Editing an antibody Fv against a CENP-V/GFA domain-containing protein

Target, a CENP-V/GFA domain-containing protein from leotiomyceta: MEGTCLCGAVTVTINDSELFSRPRGHLCHCLNCRKTASSAFGSNLAIESEKVTIKGAENMNVYADYDTTSGKCVRRHFCKTCGNPIQSIAEAYPGKTILKMGIFEKVMTPEWESFVKDRHPWISGLEGAVQFKAESGGEKV

Starting heavy and light variable domains, each numbered sequentially: VH: EVQLLESGGGLVQPGGSLRLSCAASGLTFSSSSMTWVRQAPGKGLEWVSGIESYLGLTYYADSVKGRFTISRDNSKNTLYLQMNSLRAEDTAVYYCAKEDYDKGYFDYWGQGTLVTVSS VL: DIQMTQSPSSLSASVGDRVTITCRSSQGIKKGVAWYQQKPEKAPQSLIYAADKLPSGVPSRFSGSGSGTDFTLTISNLQPEDFATYYCQQGALYPYTFGGGTKVEIK

Computed backbone of the complex, before any changes:
């Protein structure tokens, strides 16, 4: 499956034959993910880095975000021409990249939501998705 | 014990080429992000290039972009810097460093190798 | 590119003194600053990351502060081994950049 940034300078290919049969996408409601997505929430896929190919990587820059809940740096990659968010790399997901799914035409159904304590009150929880109060894998609500 | 050992420095004419190596030990090289930092004689530090371990993405200072190429060989635990079209202002001690990717600082450094570009 | 303006370029101090070194970025970078110590003919060593956090093994007399554009390294109770050159470095956006350095000399 292939996605591109808005201007086309960066192309991301997901090489996974089980992408839609073994979904692992999630929504994140934290303020940093809302800012990154420029949206009411972030739409993410945490996937093994070896399954991801990026063409045009020289057209990305990285914002090293030290102001995080964990106190650890999250490296947020974006197209330096059009500003489109591409991926984030964080210690919480070792060996994986967090793809920003807005660059793809098709997005698998998210399996969980994180930071639902920060969800806007006019947004309902996604039916069938696990609801985490904060970090993925933490306290459920 | 982490050790980083640079080699391949020397005297080269303007317009020439040189390849630096950095041999790493005491760390899991394939999962380590690596960088080159240089220091001209009597001057401050200048970041040159980095290669991240995650997707192998590479980044360059504007002063070297298009002329220098960072690469790595994980089977040899070795970082490389291919320097082409060398200029007098590239004269410096070149340090190899390991980046702590989560904390965003260079936690281990080599002792450096001197590159002199002059006629 | 983000410029890092470091001051002073040098200072003289006595053992036991409190010294302060400042660094200003040309744009907001929140806490994206690290500090390094370099002794003559040696590689740099890390002192501070994320503006105010100490790596393991760094003496507690070193501290960092600041956010946004203005950052400070403070050395309390200066020791003989602290006479060195200090550099700030922004790690928020590529290309990363260093300040011009501050040489701390014995009075």
């Amino acid at each position: 499956m292939e996605g591109t940034c808005l201007c086309g300078a960066v192309t991301v290919t997901i090489n996974d034959s089980e992408l839609f049969s073994r979904p692992r996408g999630h929504l994140c409601h934290c303020l940093n993910c809302r800012k990154t997505a420029s949206s009411a929430f972030g739409s993410n896929l945490a996937i093994e880095s070896e399954k991801v190919t990026i063409k045009g990587a020289e057209n990305m820059n990285v914002y090293a975000d030290y102001d995080t809940t964990s106190g650890k740096c999250v490296r947020r990659h974006f197209c330096k021409t059009c500003g489109n968010p591409i991926q984030s790399i964080a210690e919480a997901y070792p060996g994986k990249t967090i793809l920003k799914m807005g660059i793809f035409e098709k997005v698998m159904t998210p399996e969980w939501e994180s930071f639902v304590k920060d969800r806007h009150p006019w947004i309902s929880g996604l039916e069938g998705a696990v609801q985490f109060k904060a970090e993925s894998g933490g306290e459920k609500v | 014990e982490v050790q980083l050992l640079e080699s391949g420095g020397g005297l080269v004419q303007p317009g020439g080429s040189l390849r630096l190596s950095c041999a790493a030990s005491g760390l899991t090289f394939s999962s380590s992000s690596m960088t080159w930092v240089r220091q001209a004689p009597g001057k401050g530090l200048e970041w040159v290039s980095g290669i991240e371990s995650y997707l192998g993405l590479t980044y360059y200072a504007d002063s070297v972009k298009g002329r220098f190429t960072i690469s790595r060989d994980n089977s040899k635990n070795t970082l490389y810097l291919q320097m082409n079209s060398l200029r007098a202002e590239d004269t410096a001690v070149y340090y190899c460093a390991k980046e702590d990717y989560d904390k965003g600082y260079f936690d281990y450094w080599g002792q450096g190798t001197l590159v002199t570009v002059s006629s | 590119d983000i410029q890092m303006t470091q001051s002073p370029s040098s200072l003289s101090a006595s053992v036991g003194d409190r010294v302060t070194i400042t660094c200003r970025s040309s744009q907001g970078i929140k806490k994206g600053v690290a500090w390094y110590q370099q002794k003559p003919e040696k590689a740099p060593q890390s002192l501070i990351y994320a503006a105010d956090k100490l790596p393991s093994g760094v003496p507690s007399r070193f501290s960092g502060s600041g956010s946004g554009t203005d950052f400070t390294l403070t050395i309390s109770n200066l020791q003989p081994e602290d006479f060195a050159t200090y550099y700030c470095q922004q790690g928020a956006l590529y290309p990363y950049t260093f300040g011009g350095g501050t040489k701390v000399e014995i009075k």

All structures and binding outcomes here were computed, and none rests on a measurement.

1. Light K30R + G32L + Y94N was predicted to weaken binding greatly. In the parent sequence, light Lys30 formed a salt bridge with target Asp67, Gly32 grazed target Tyr66, and Tyr94 lay against target Val62 with a backbone hydrogen bond to Asn61. Leucine may have crowded the space left by glycine, but the variant could not be placed reliably on the target. The parent was kept.

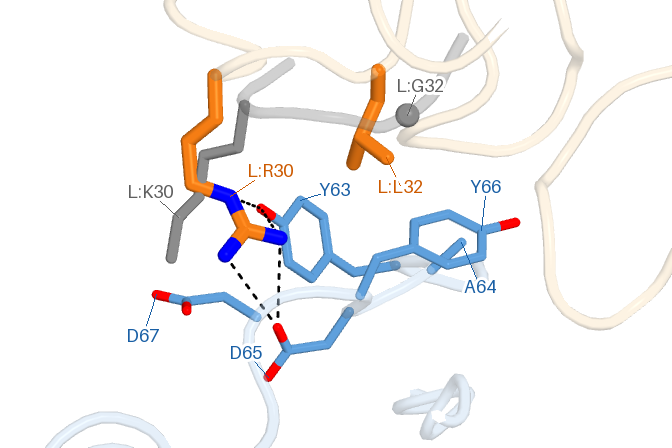
Light K30R + G32L near target Tyr66 and Asp67, with old side chains gray, new ones orange and target residues blue. In every panel, a dashed line is a polar contact in that particular model; the description keeps to bonds found in a majority of the models.

2. Taken as a whole, heavy Y54I + Y101R + light G32L was expected to bind far less tightly than the parent sequence, which stayed. Both heavy tyrosines had rested on target Ile89, and Tyr101 also on Arg75. An arginine there might repel Arg75, though again no dependable model emerged to check this.

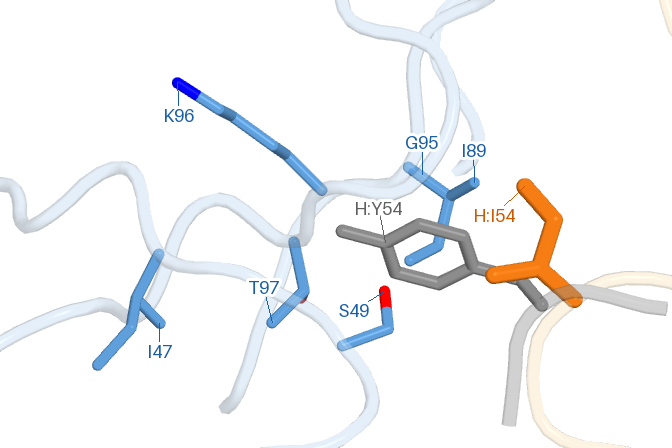
Heavy Y54I near target Ser49, Ile89 and Gly95.

3. The heavy Y101R + light G32S + Y94R variant looked, by prediction, like a far worse binder and was dropped. It exchanged two contacting aromatic rings for positive charges, and its position on the target was uncertain. Every variant so far had replaced light Gly32, making that edit suspect without isolating it.

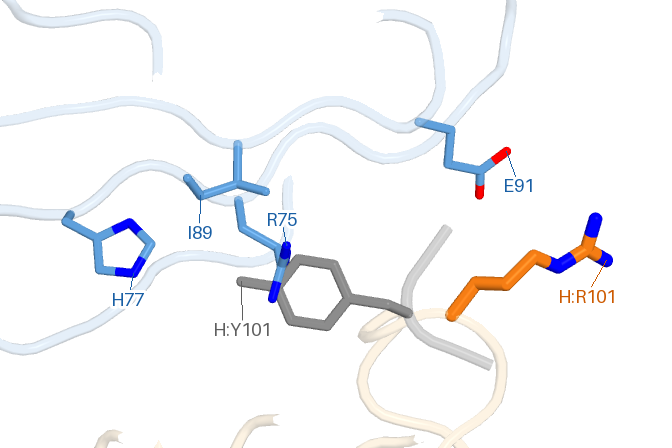
Heavy Y101R near target Arg75, His77, Ile89 and Glu91.

4. For light L93Y + Y96F, the predicted verdict was a severely impaired binder, and the parent stood. Light Leu93 had packed against target Tyr63 and Phe78, whereas tyrosine kept only Tyr63. Light Phe96 also lost a faint contact with target Arg75. A branched aliphatic side chain probably fitted the two target rings better than another ring did.

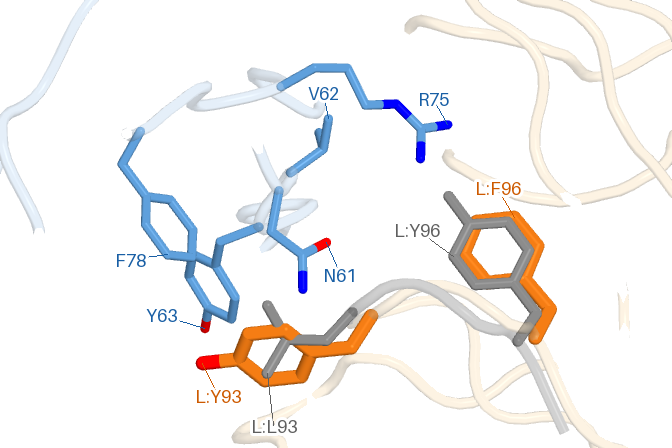
Light L93Y + Y96F near target Tyr63, Arg75 and Phe78.

5. Heavy Y54V + E99D was predicted to improve binding greatly and became the parent sequence. Heavy Val54 kept the contact with target Ile89 and added a backbone hydrogen bond to Ser49. The shorter Asp99 preserved the salt bridge to target Arg75, while heavy Asp102 gained packing against target Lys72. The loops may have seated more closely, but neither edit could be credited separately.

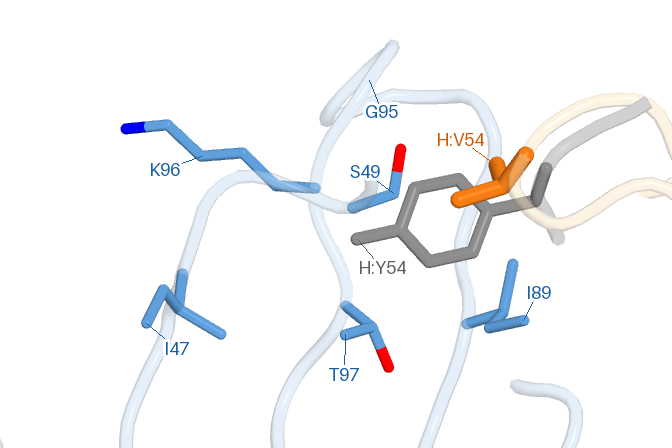
Heavy Y54V near target Ser49, Ile89 and Thr97.

6. The heavy Y101W + light D52S variant was expected to bind less tightly than the parent sequence and was set aside. Heavy Trp101 still lay on target Arg75 and Ile89 and reached His77, but lost tyrosine's Glu91 contact and the backbone hydrogen bond to Arg75. Light position 52 made no lasting contact either way, so the larger ring may have sat poorly in these surroundings.

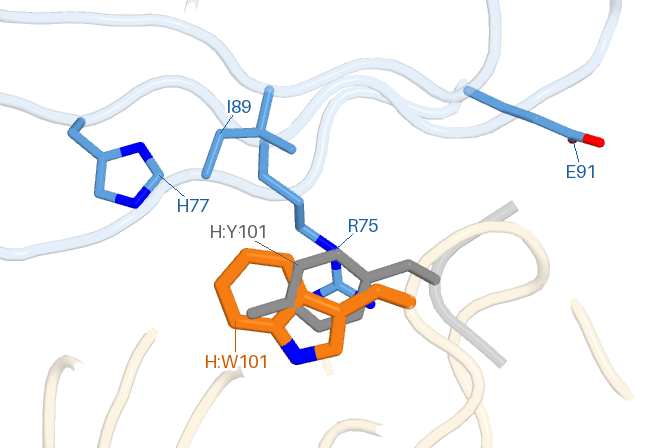
Heavy Y101W near target Arg75, His77, Ile89 and Glu91.

7. Heavy S33W + V54Y + Y101W looked like a better binder in the modelling and became the parent sequence. Heavy Trp33 traded serine's hydrogen bond with target Glu91 for packing on Arg75 and Ile89, and the restored Tyr54 lay against target Ser49 and Gly95. This time Trp101 kept all of tyrosine's contacts and added target Ala90. Heavy Glu52 gained a hydrogen bond to target His77, while the Asp99 salt bridge disappeared, as did heavy Gly104's hydrogen bond to target Tyr66. Broader aromatic packing plausibly outweighed these losses, and the value of Trp101 appeared to depend on its neighbours.

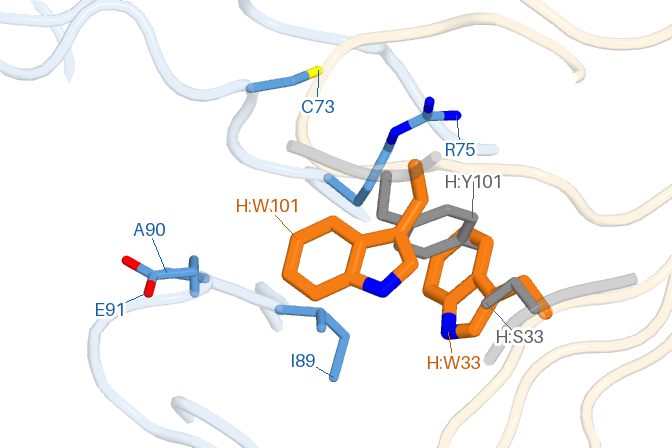
Heavy Y101W + S33W near target Arg75, Ile89, Ala90 and Glu91.

8. For heavy L55Q + Y105R + light Y96E, the computed verdict was an improved binder, and it became the parent sequence. Heavy Gln55 stayed on target Ser49, gave up Val52 and used its amide to hydrogen-bond with Gln87. Heavy Arg105 only brushed target Tyr66, and light Glu96 lost tyrosine's hydrogen bond to target Arg75. Heavy Trp101 shifted from target Ile89 and Ala90 onto Ala64 and Cys73, its backbone hydrogen bond moving from Arg75 to Tyr66. Either the polar pairing or this shift could have helped.

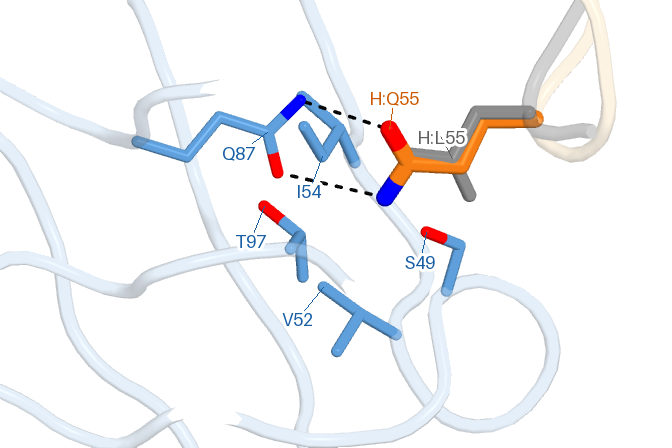
Heavy L55Q near target Ser49, Val52 and Gln87.

9. Heavy E52I + D102G + light K31Y was predicted to weaken binding sharply and was discarded. Heavy Ile52 could not replace glutamate's hydrogen bond to target His77. Gly102 relieved a like-charge approach to target Glu91, but lost aspartate's packing on Lys72 and hydrogen bond to the Cys73 backbone. Light Tyr31 gained contact with target Asp67, apparently too little to compensate.

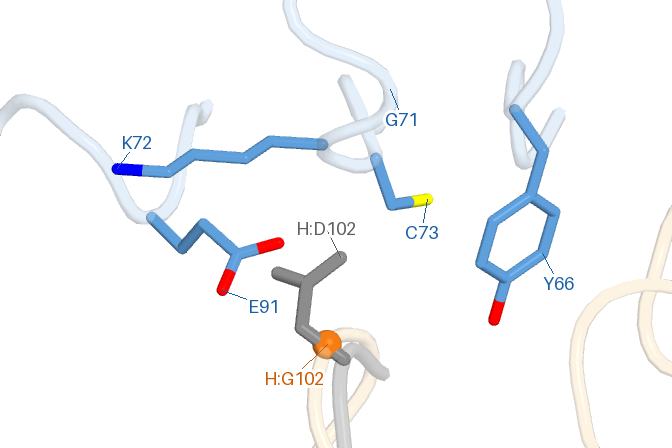
Heavy D102G near target Lys72, Cys73 and Glu91.

10. Taken together, heavy Q55L + W101A + R105Y was expected to bind far less tightly, so the parent sequence remained. Two edits restored earlier residues, with heavy Leu55 giving up the hydrogen bond to target Gln87. Ala101 scarcely reached target Cys73 and Arg75, where the indole had packed. That lost bulk was a likely cost, which the return of heavy Asp99's salt bridge did not offset.

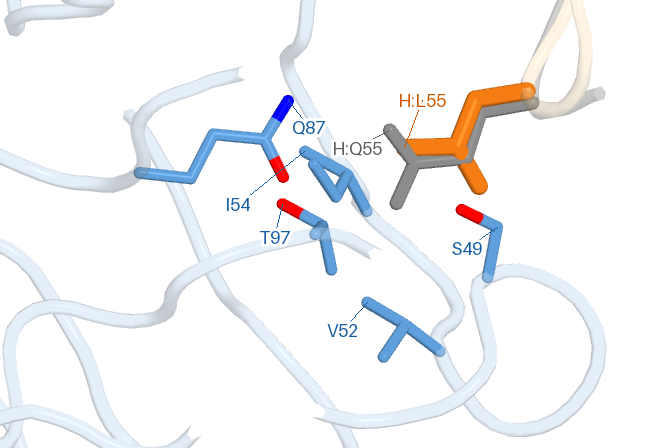
Heavy Q55L near target Ser49, Val52 and Gln87.

11. Heavy Y54F + L57Y + D102N looked like a much worse binder by computation and was not adopted. Heavy Phe54 kept tyrosine's contacts, Tyr57 packed on target Ile54, Ala57 and Met60, and Asn102 replaced the charge conflict with a hydrogen bond to target Glu91. These apparent gains left the result unexplained, although position 102 left target Lys72 and heavy Trp101 slid back toward target Ile89.

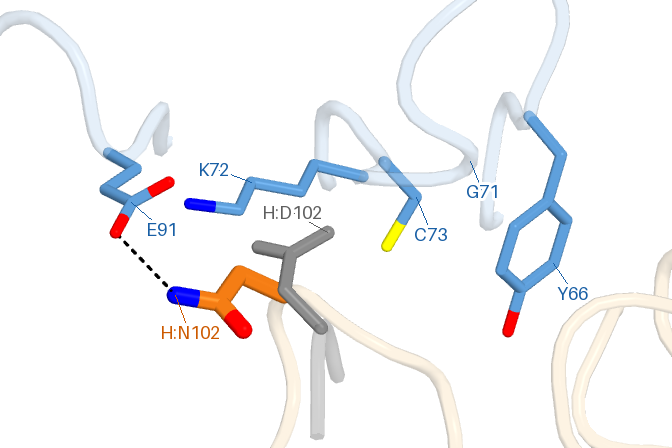
Heavy D102N near target Lys72, Cys73 and Glu91.

12. For heavy D102E + light Y49G + Y94M, the predicted verdict was an impaired binder, leaving the parent in place. The longer heavy Glu102 lost target Lys72 and Cys73 yet still faced the negative Glu91. Light Gly49 gave up a slight touch on target Tyr66, while Met94 preserved the Asn61 and Val62 contacts. Aspartate's shorter reach probably suited this target loop better.

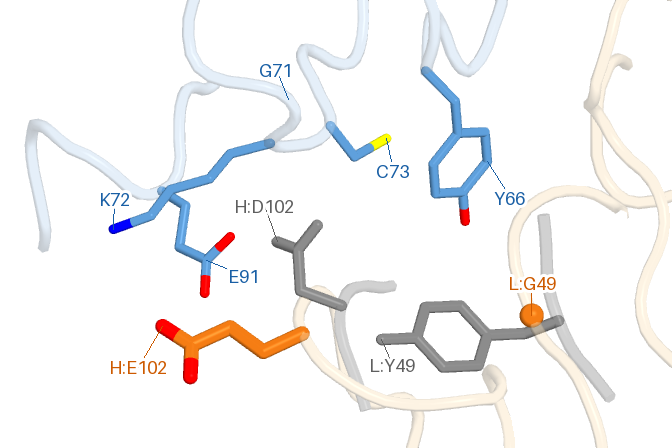
Heavy D102E + light Y49G near target Tyr66, Lys72, Cys73 and Glu91.

13. Heavy Y59F + D102R + light L93I was predicted to weaken binding and was not carried forward. Heavy Phe59 stayed on target Val62, and light Ile93 kept target Tyr63 and Phe78 while adding Asn61. Heavy Arg102 lay against target Glu91 without a salt bridge and lost Lys72 and Cys73, suggesting that holding this loop mattered more than matching charge.

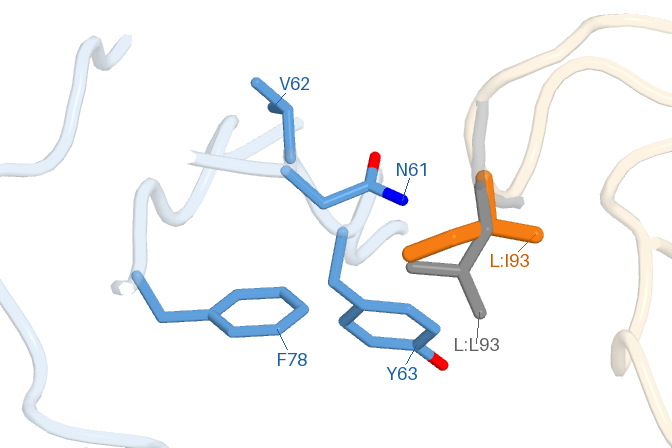
Light L93I near target Asn61, Tyr63 and Phe78.

14. The heavy R105S + light K31Y + Y94V variant was expected to bind far less tightly than the parent sequence and was dropped. Light Val94 kept the backbone hydrogen bond to target Asn61 but no longer packed on Val62, while Tyr31 again met target Asp67. Heavy Ser105 lost arginine's slight contact with target Tyr66, and Trp101 left target Ala64, Tyr66 and Cys73. Arg105 may have supported that ring's placement indirectly.

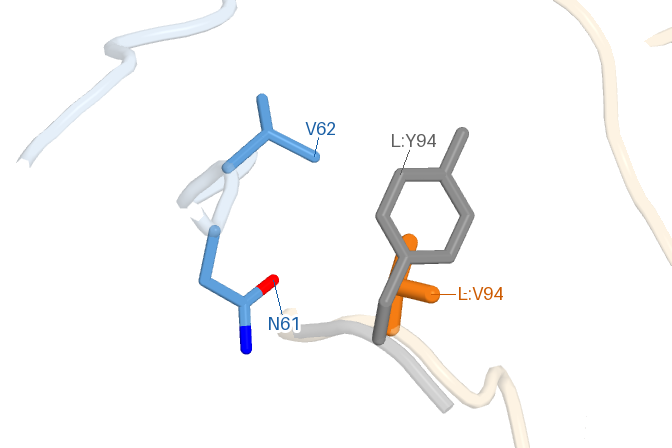
Light Y94V near target Asn61 and Val62.

The best design came from round 8 and was predicted to bind far better than the start. It carried heavy S33W + L55Q + E99D + Y101W + Y105R + light Y96E.

Final sequence: VH: EVQLLESGGGLVQPGGSLRLSCAASGLTFSSSWMTWVRQAPGKGLEWVSGIESYQGLTYYADSVKGRFTISRDNSKNTLYLQMNSLRAEDTAVYYCAKDDWDKGRFDYWGQGTLVTVSS VL: DIQMTQSPSSLSASVGDRVTITCRSSQGIKKGVAWYQQKPEKAPQSLIYAADKLPSGVPSRFSGSGSGTDFTLTISNLQPEDFATYYCQQGALYPETFGGGTKVEIK

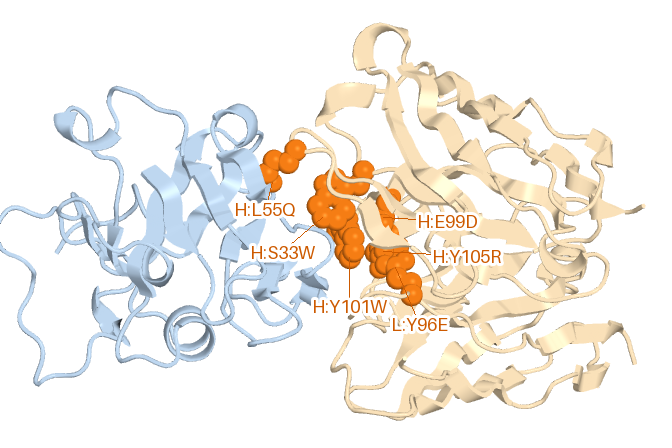
The whole final complex, with the target pale blue, the binder pale orange and side chains that differ from the start as orange spheres.

For this target, the predictions favored large aromatic residues at heavy 33 and 101, covering target Arg75, Ile89, Ala64 and Cys73. Around them they favored polar partners: heavy Glu52 for target His77, Gln55 for Gln87, and the short Asp102 for Lys72 and the Cys73 backbone. Heavy Tyr54 covered target Ser49 and Gly95, though valine also served earlier. On the light chain, the preferred design kept Lys30 paired with target Asp67, an aliphatic residue at 93 against Tyr63 and Phe78, and a side chain at 94 long enough to reach Val62.

The predictions disfavored variants that enlarged light Gly32, put tyrosine at light 31 or 93, placed arginine or alanine at heavy 101, or replaced heavy Asp102, even to relieve its charge conflict. Because every round combined edits, these preferences are inferences about each position.